User: My target is a DUF3263 domain-containing protein from Actinomycetes: MNDTDRAILAFENEWWRHSGTKERLIQERFGLSAIRYYQRLNRLLDDPEALATFPSLVNRLLRVRDGRAEQREGAGGTGTGGSETLC
My starting minibinder is: SESPKQIKKRLLGELEKFLDKLIDKVEKSGLTLDQKADFVAKELKKKREELLKKLEEKRGNFGGDEKLYQKVKNKIIDEVDELIFQLVNIWNN

Here is the predicted structure of the unmutated complex.
Amino acid sequence: MNDTDRAILAFENEWWRHSGTKERLIQERFGLSAIRYYQRLNRLLDDPEALATFPSLVNRLLRVRDGRAEQREGAGGTGTGGSETLC
Amino acid sequence: SESPKQIKKRLLGELEKFLDKLIDKVEKSGLTLDQKADFVAKELKKKREELLKKLEEKRGNFGGDEKLYQKVKNKIIDEVDELIFQLVNIWNN
């Protein structure tokens, strides 16, 4: 997990304190489109270092993600409560 | 022949290239936030179905391991559907 990844996770806890839209702030802070930002954020939720560094945030976002996956018809079984997957 | 892991990597790689094109289209479009949400959701859903069809064509490469097949399928679905949810939310707020 690099410094940019840490900054993205930190930004998730504080972005609402700044004026402007989240999309504008993402472009200004990281130089990323919203599409690439969320792709990168979603992948960070599976990084053990992200969980260790931002446990409250990562656990909250994982609960939201896992809740959607459990509600989806045709999804594979729930297996485990974690996000462990094939690499 | 291609392993399940190689298939997953290749199909997710196709998603990456598609996202580059989608980002470019959105940036050049002049769409409103509501129009961006609708356009991007439709394009991502269409790409998801395309990737799942390609995965199904390679079911034989999984050697009858249905659990592994579903795990790869769900990974592709989750990669796309997480983006749809978050982008629709950010552009509608």
How does it sit on the target?

Expert: All structures and binding changes here are computed, with no measurement to confirm them. On binder helix 1, Leu19 and Ile23 rest against target Ile35 and Arg36, while Glu16 and Asp20 pair with that arginine. Helix 2 offers Lys36 to target Glu23. Helix 3 lays Leu83, Gln86, Leu87 and Ile90 across the patch around target Ala34, Ile35 and Tyr38, and its acidic residues meet target arginines.

User: Could E82R weaken the interaction with the target?

Expert: Yes, it is predicted to weaken it greatly. Glu82, on helix 3, lies against target Arg65 and forms a salt bridge with Arg68. The variant has no reliable placement, plausibly because those arginines repel the added positive charge.

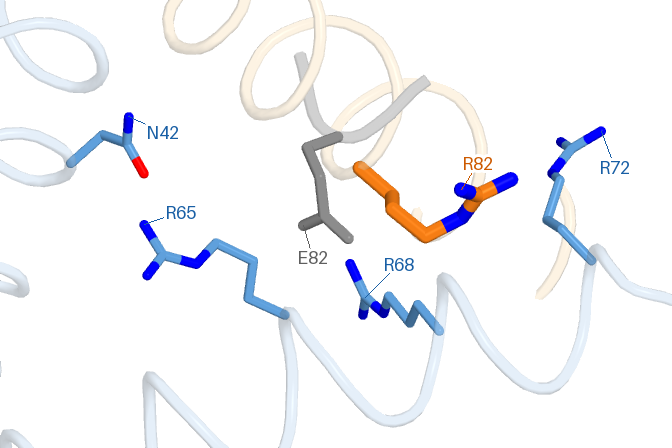
E82R beside target Asn42, Arg65, Arg68 and Arg72, with the old side chain gray, the new one orange and target residues blue. Dashes in these pictures mark polar contacts in a single prediction; the description keeps to bonds found in a majority of the models.

User: Does L68A help or hurt?

Expert: Neither, by prediction. Neither leucine nor alanine keeps contact with the target from this helix 3 position.

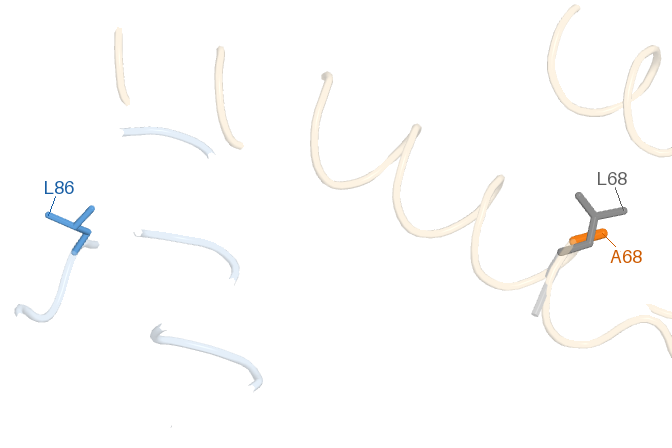
L68A with target Leu86.

User: Rate K8M: helps, hurts, or neutral?

Expert: Neutral, as modelled. Lys8, on helix 1, has no lasting target partner, and methionine finds none.

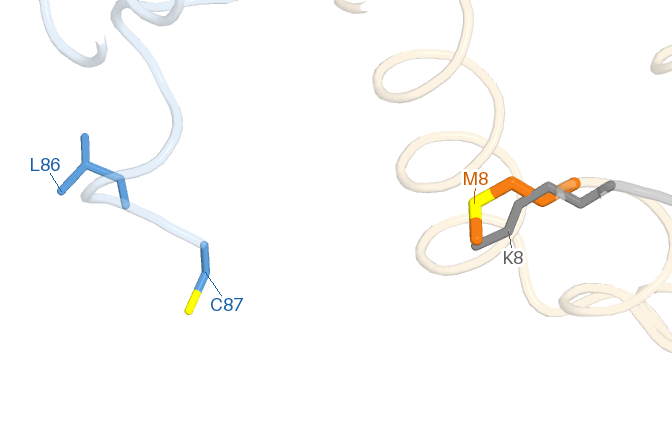
K8M with target Leu86 and Cys87.

User: Is the L87Y variant affinity-enhancing, affinity-reducing, or neutral?

Expert: Strongly affinity-reducing, in the predictions. Leu87, on helix 3, nestles against target Ala34 and Ile35. With tyrosine the binding arrangement becomes uncertain, suggesting too little room for a large ring.

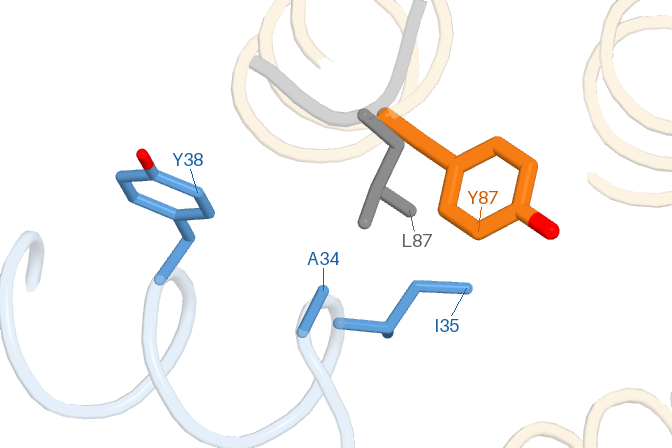
L87Y with target Ala34, Ile35 and Tyr38.

User: After K36Y, does the binder bind more or less avidly?

Expert: Less avidly, the predictions suggest. The replacement removes the charge that links helix 2 to target Glu23, which may be why no dependable complex emerges.

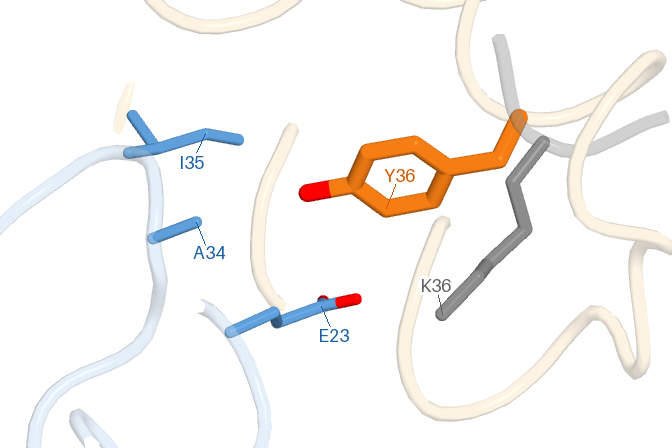
K36Y with target Glu23, Ala34 and Ile35.

User: Is I23F worth synthesizing if my goal is tighter binding?

Expert: No, it is expected to bind far worse. Ile23 seats helix 1 against target Ile35 and Arg36. The variant cannot be placed with confidence, perhaps because phenylalanine is too bulky there.

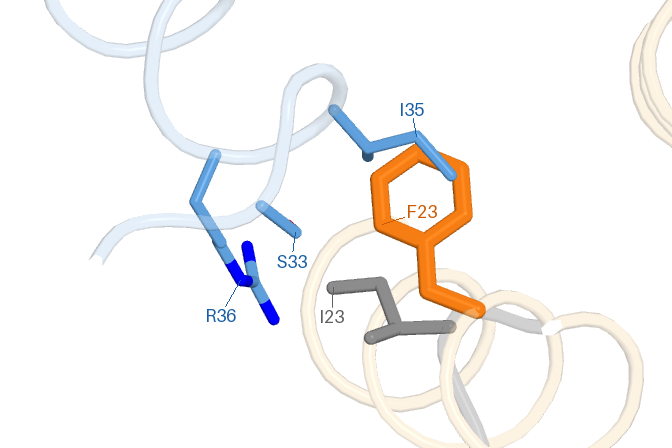
I23F overlaid on the earlier design's pose, with target Ser33, Ile35 and Arg36.

User: Could L83G weaken the interaction?

Expert: Yes, the computed loss is large. Leu83, on helix 3, presses against target Tyr38 and Gln39. Glycine offers no side chain and tends to loosen helices, either of which could explain the variant's uncertain placement.

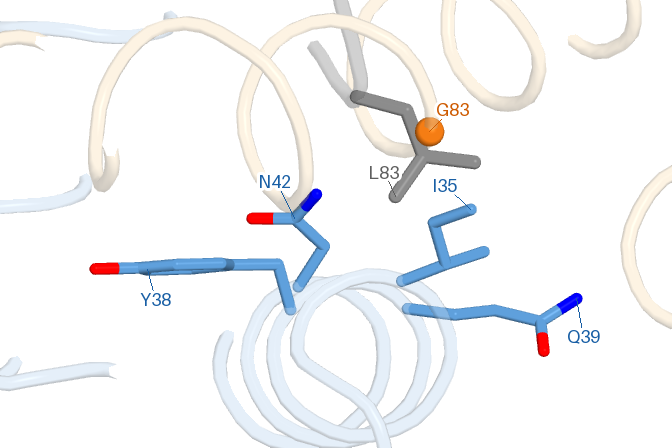
L83G overlaid on the earlier design's pose, with target Ile35, Tyr38, Gln39 and Asn42.

User: Does K36G help or hurt?

Expert: It hurts predicted binding badly, and again no clear arrangement emerges. Both replacements of Lys36 give up the salt bridge to target Glu23, suggesting that it matters. Glycine may also destabilize helix 2.

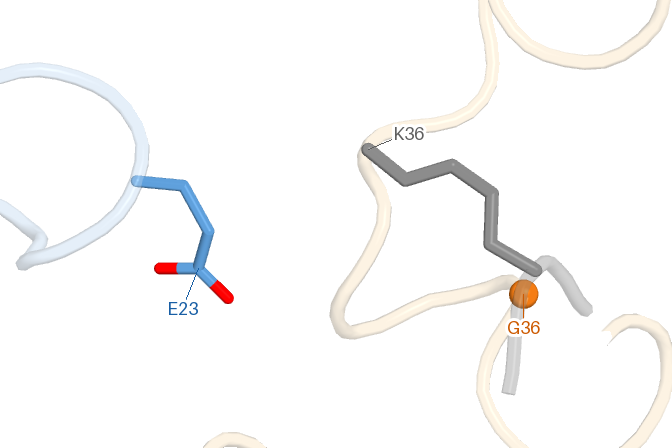
K36G with target Glu23.

User: How would you rate D20E?

Expert: It hurts severely, as modelled. Asp20, on helix 1, pairs with target Arg36. Glutamate keeps the charge yet yields no trustworthy complex, so side-chain length probably matters.

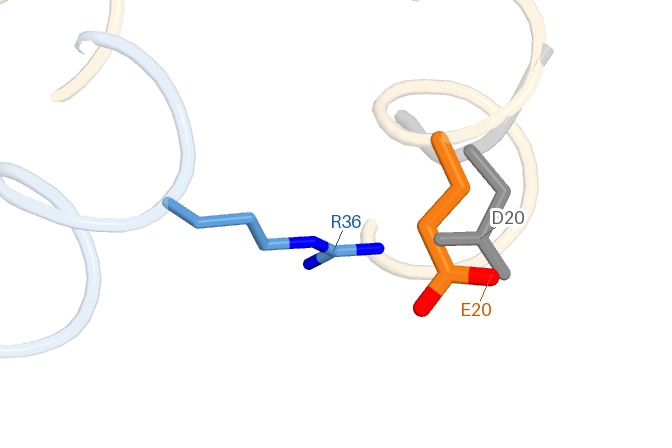
D20E overlaid on the earlier design's pose, with target Arg36.

User: How would you classify the D20Q variant?

Expert: Sharply affinity-reducing, by prediction, with its placement also unresolved. Glutamine has glutamate's length and no charge for target Arg36. Together, these variants suggest that a short acid fits best.

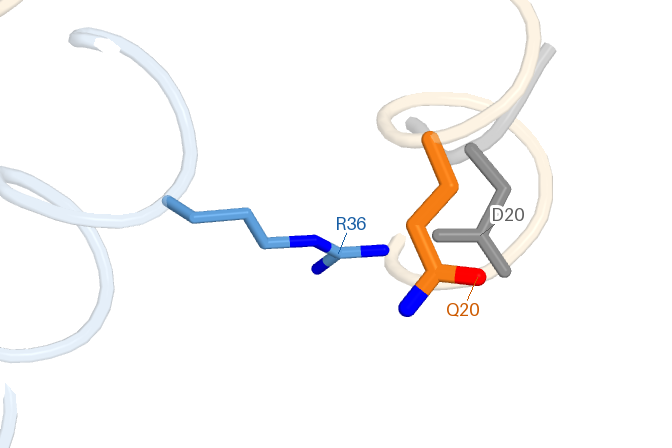
D20Q overlaid on the earlier design's pose, with target Arg36.

User: After E82W, is binding more or less avid?

Expert: Much more avid, the predictions indicate. Position 82 gives up its salt bridge to target Arg68, but tryptophan lies against target Tyr38, Leu41, Asn42, Leu45, Leu61 and Arg65, and hydrogen-bonds to the backbone of Tyr38. Filling this largely hydrophobic pocket probably outweighs the lost charge pair. This variant replaces the start as the running best.

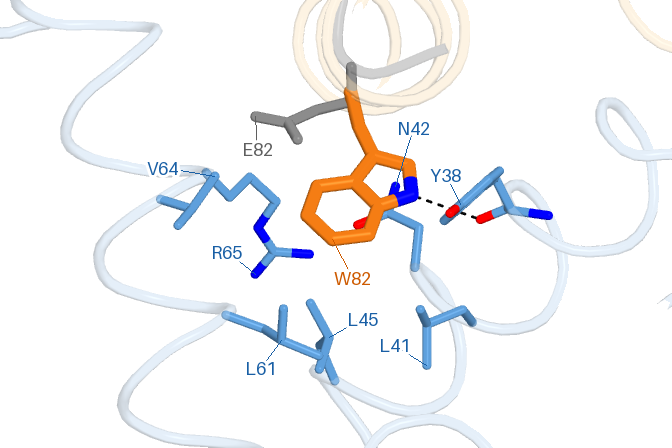
E82W with target Tyr38, Leu41, Asn42, Leu45, Leu61, Val64 and Arg65.

User: Is F85E, added to that design, worth synthesizing?

Expert: Likely yes, since predicted binding improves. In the running best, Phe85 on helix 3 touches target Val64. Glutamate instead forms a salt bridge with target Arg68, plausibly supplying the partner that arginine lost with E82W.

Elsewhere, binder Glu16 leaves target Arg36 and settles against Gln39, and binder Leu22 loses target Ile35. Binder Asn74 meets target Ala69, while binder Lys75 nears the like-charged target Arg65. F85E is carried forward with E82W.

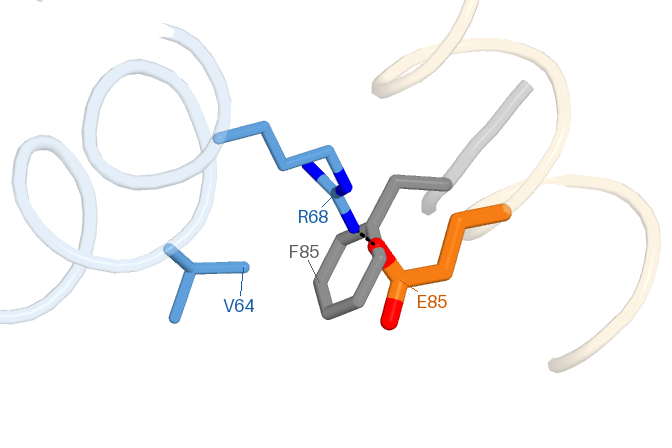
F85E with target Val64 and Arg68.

User: Could Q86I weaken the interaction?

Expert: Yes, a steep drop is expected. Gln86, on helix 3, leans on target Tyr38. Isoleucine leaves the complex poorly defined, possibly because a side chain branching close to the backbone fits awkwardly here.

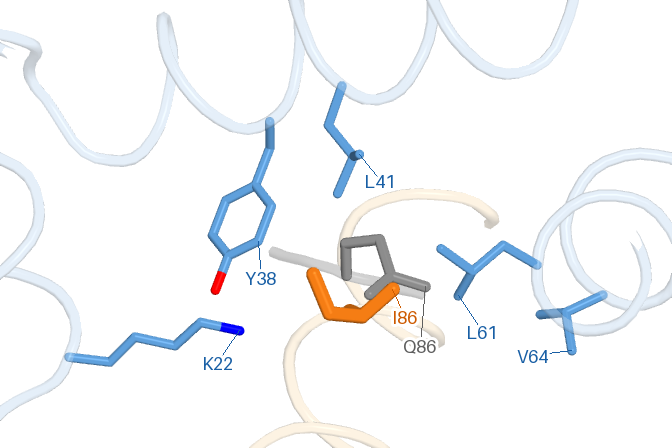
Q86I with target Lys22, Tyr38, Leu41, Leu61 and Val64.

User: Does N93H help or hurt?

Expert: Neither, as computed binding stays about the same. This position ends the binder in a loop, where neither side chain steadily engages the target.

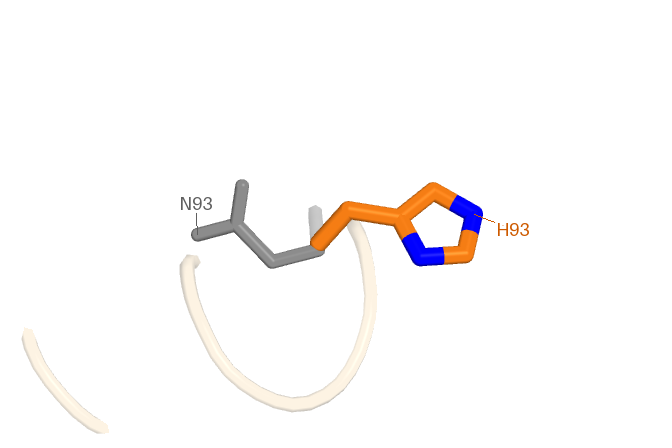
N93H, with no target residue near enough to draw.

User: Rate Q86E: helps, hurts, or neutral?

Expert: It hurts, in the predictions. Glutamate keeps the contact with target Tyr38 and adds a salt bridge to Arg68. Binder Glu16 regains target Arg36 but stops packing against Gln39, and binder Leu22 regains target Ile35. Binder Asn74 loses target Ala69 and its hydrogen bond to Arg72. These mixed changes do not clearly explain the decline.

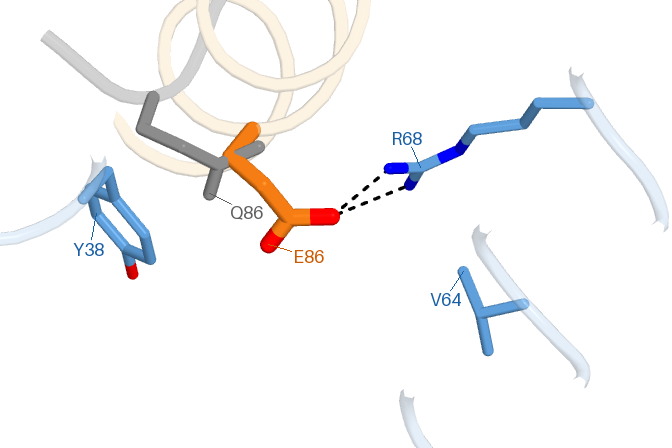
Q86E with target Tyr38, Val64 and Arg68.

User: Classify E16W as affinity-enhancing, affinity-reducing, or neutral.

Expert: Affinity-reducing, as modelled. Glu16, on helix 1, hydrogen-bonds to target Gln39 and forms a salt bridge with Arg43. Tryptophan touches both but makes neither bond, so packing seems a poor substitute on this polar patch.

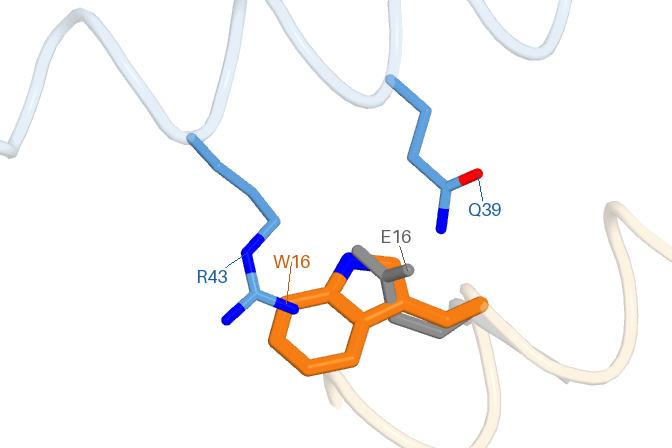
E16W with target Gln39 and Arg43.

User: After E79T, does the binder hold on more or less avidly?

Expert: More avidly, by prediction. In the running best, Glu79 on helix 3 touches and hydrogen-bonds to target Asn42 but sits near the negative Asp46. Threonine only grazes target Asn42 and Arg65, so relief of repulsion may explain the gain. Binder Glu16 and Asp20 also add hydrogen bonds to target Gln39, and binder Asp78 comes against target Asp66. This variant becomes the running best.

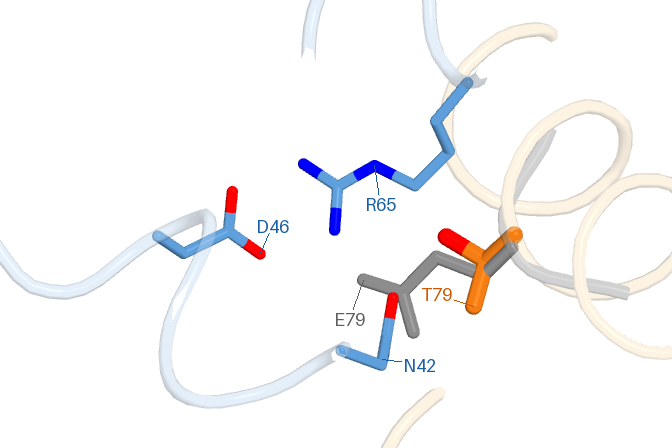
E79T with target Asn42, Asp46 and Arg65.

User: Which design is best overall?

Expert: The one carrying E79T, E82W and F85E, which has a confidently modelled interface and is predicted to bind far better than the start: SESPKQIKKRLLGELEKFLDKLIDKVEKSGLTLDQKADFVAKELKKKREELLKKLEEKRGNFGGDEKLYQKVKNKIIDTVDWLIEQLVNIWNN

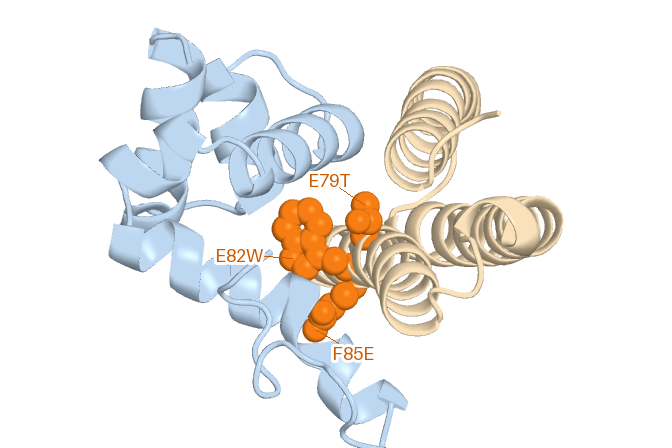
The final complex, with the target pale blue, the binder pale orange and the E79T, E82W and F85E side chains as orange spheres.

User: What does this target want from a binder?

Expert: The predictions favor a hydrophobic center, with binder Trp82 in the pocket by target Tyr38, Leu41 and Leu45. They favor aliphatic Ile23 and Leu87 against target Ile35, and the binder's Leu83 and neutral Gln86 against target Tyr38.

Around that center they favor complementary charges: binder Glu16 for target Arg43, the short Asp20 for target Arg36, Lys36 for target Glu23, and Glu85 for target Arg68. Near target Asp46, they prefer a small, uncharged threonine at binder position 79.

On the binder, they disfavor aromatic replacements at 16, 23, 36 and 87, glycine at 36 and 83, longer side chains at 20, arginine at 82, and isoleucine or glutamate at 86. The replacements at 8, 68 and 93 make little predicted difference.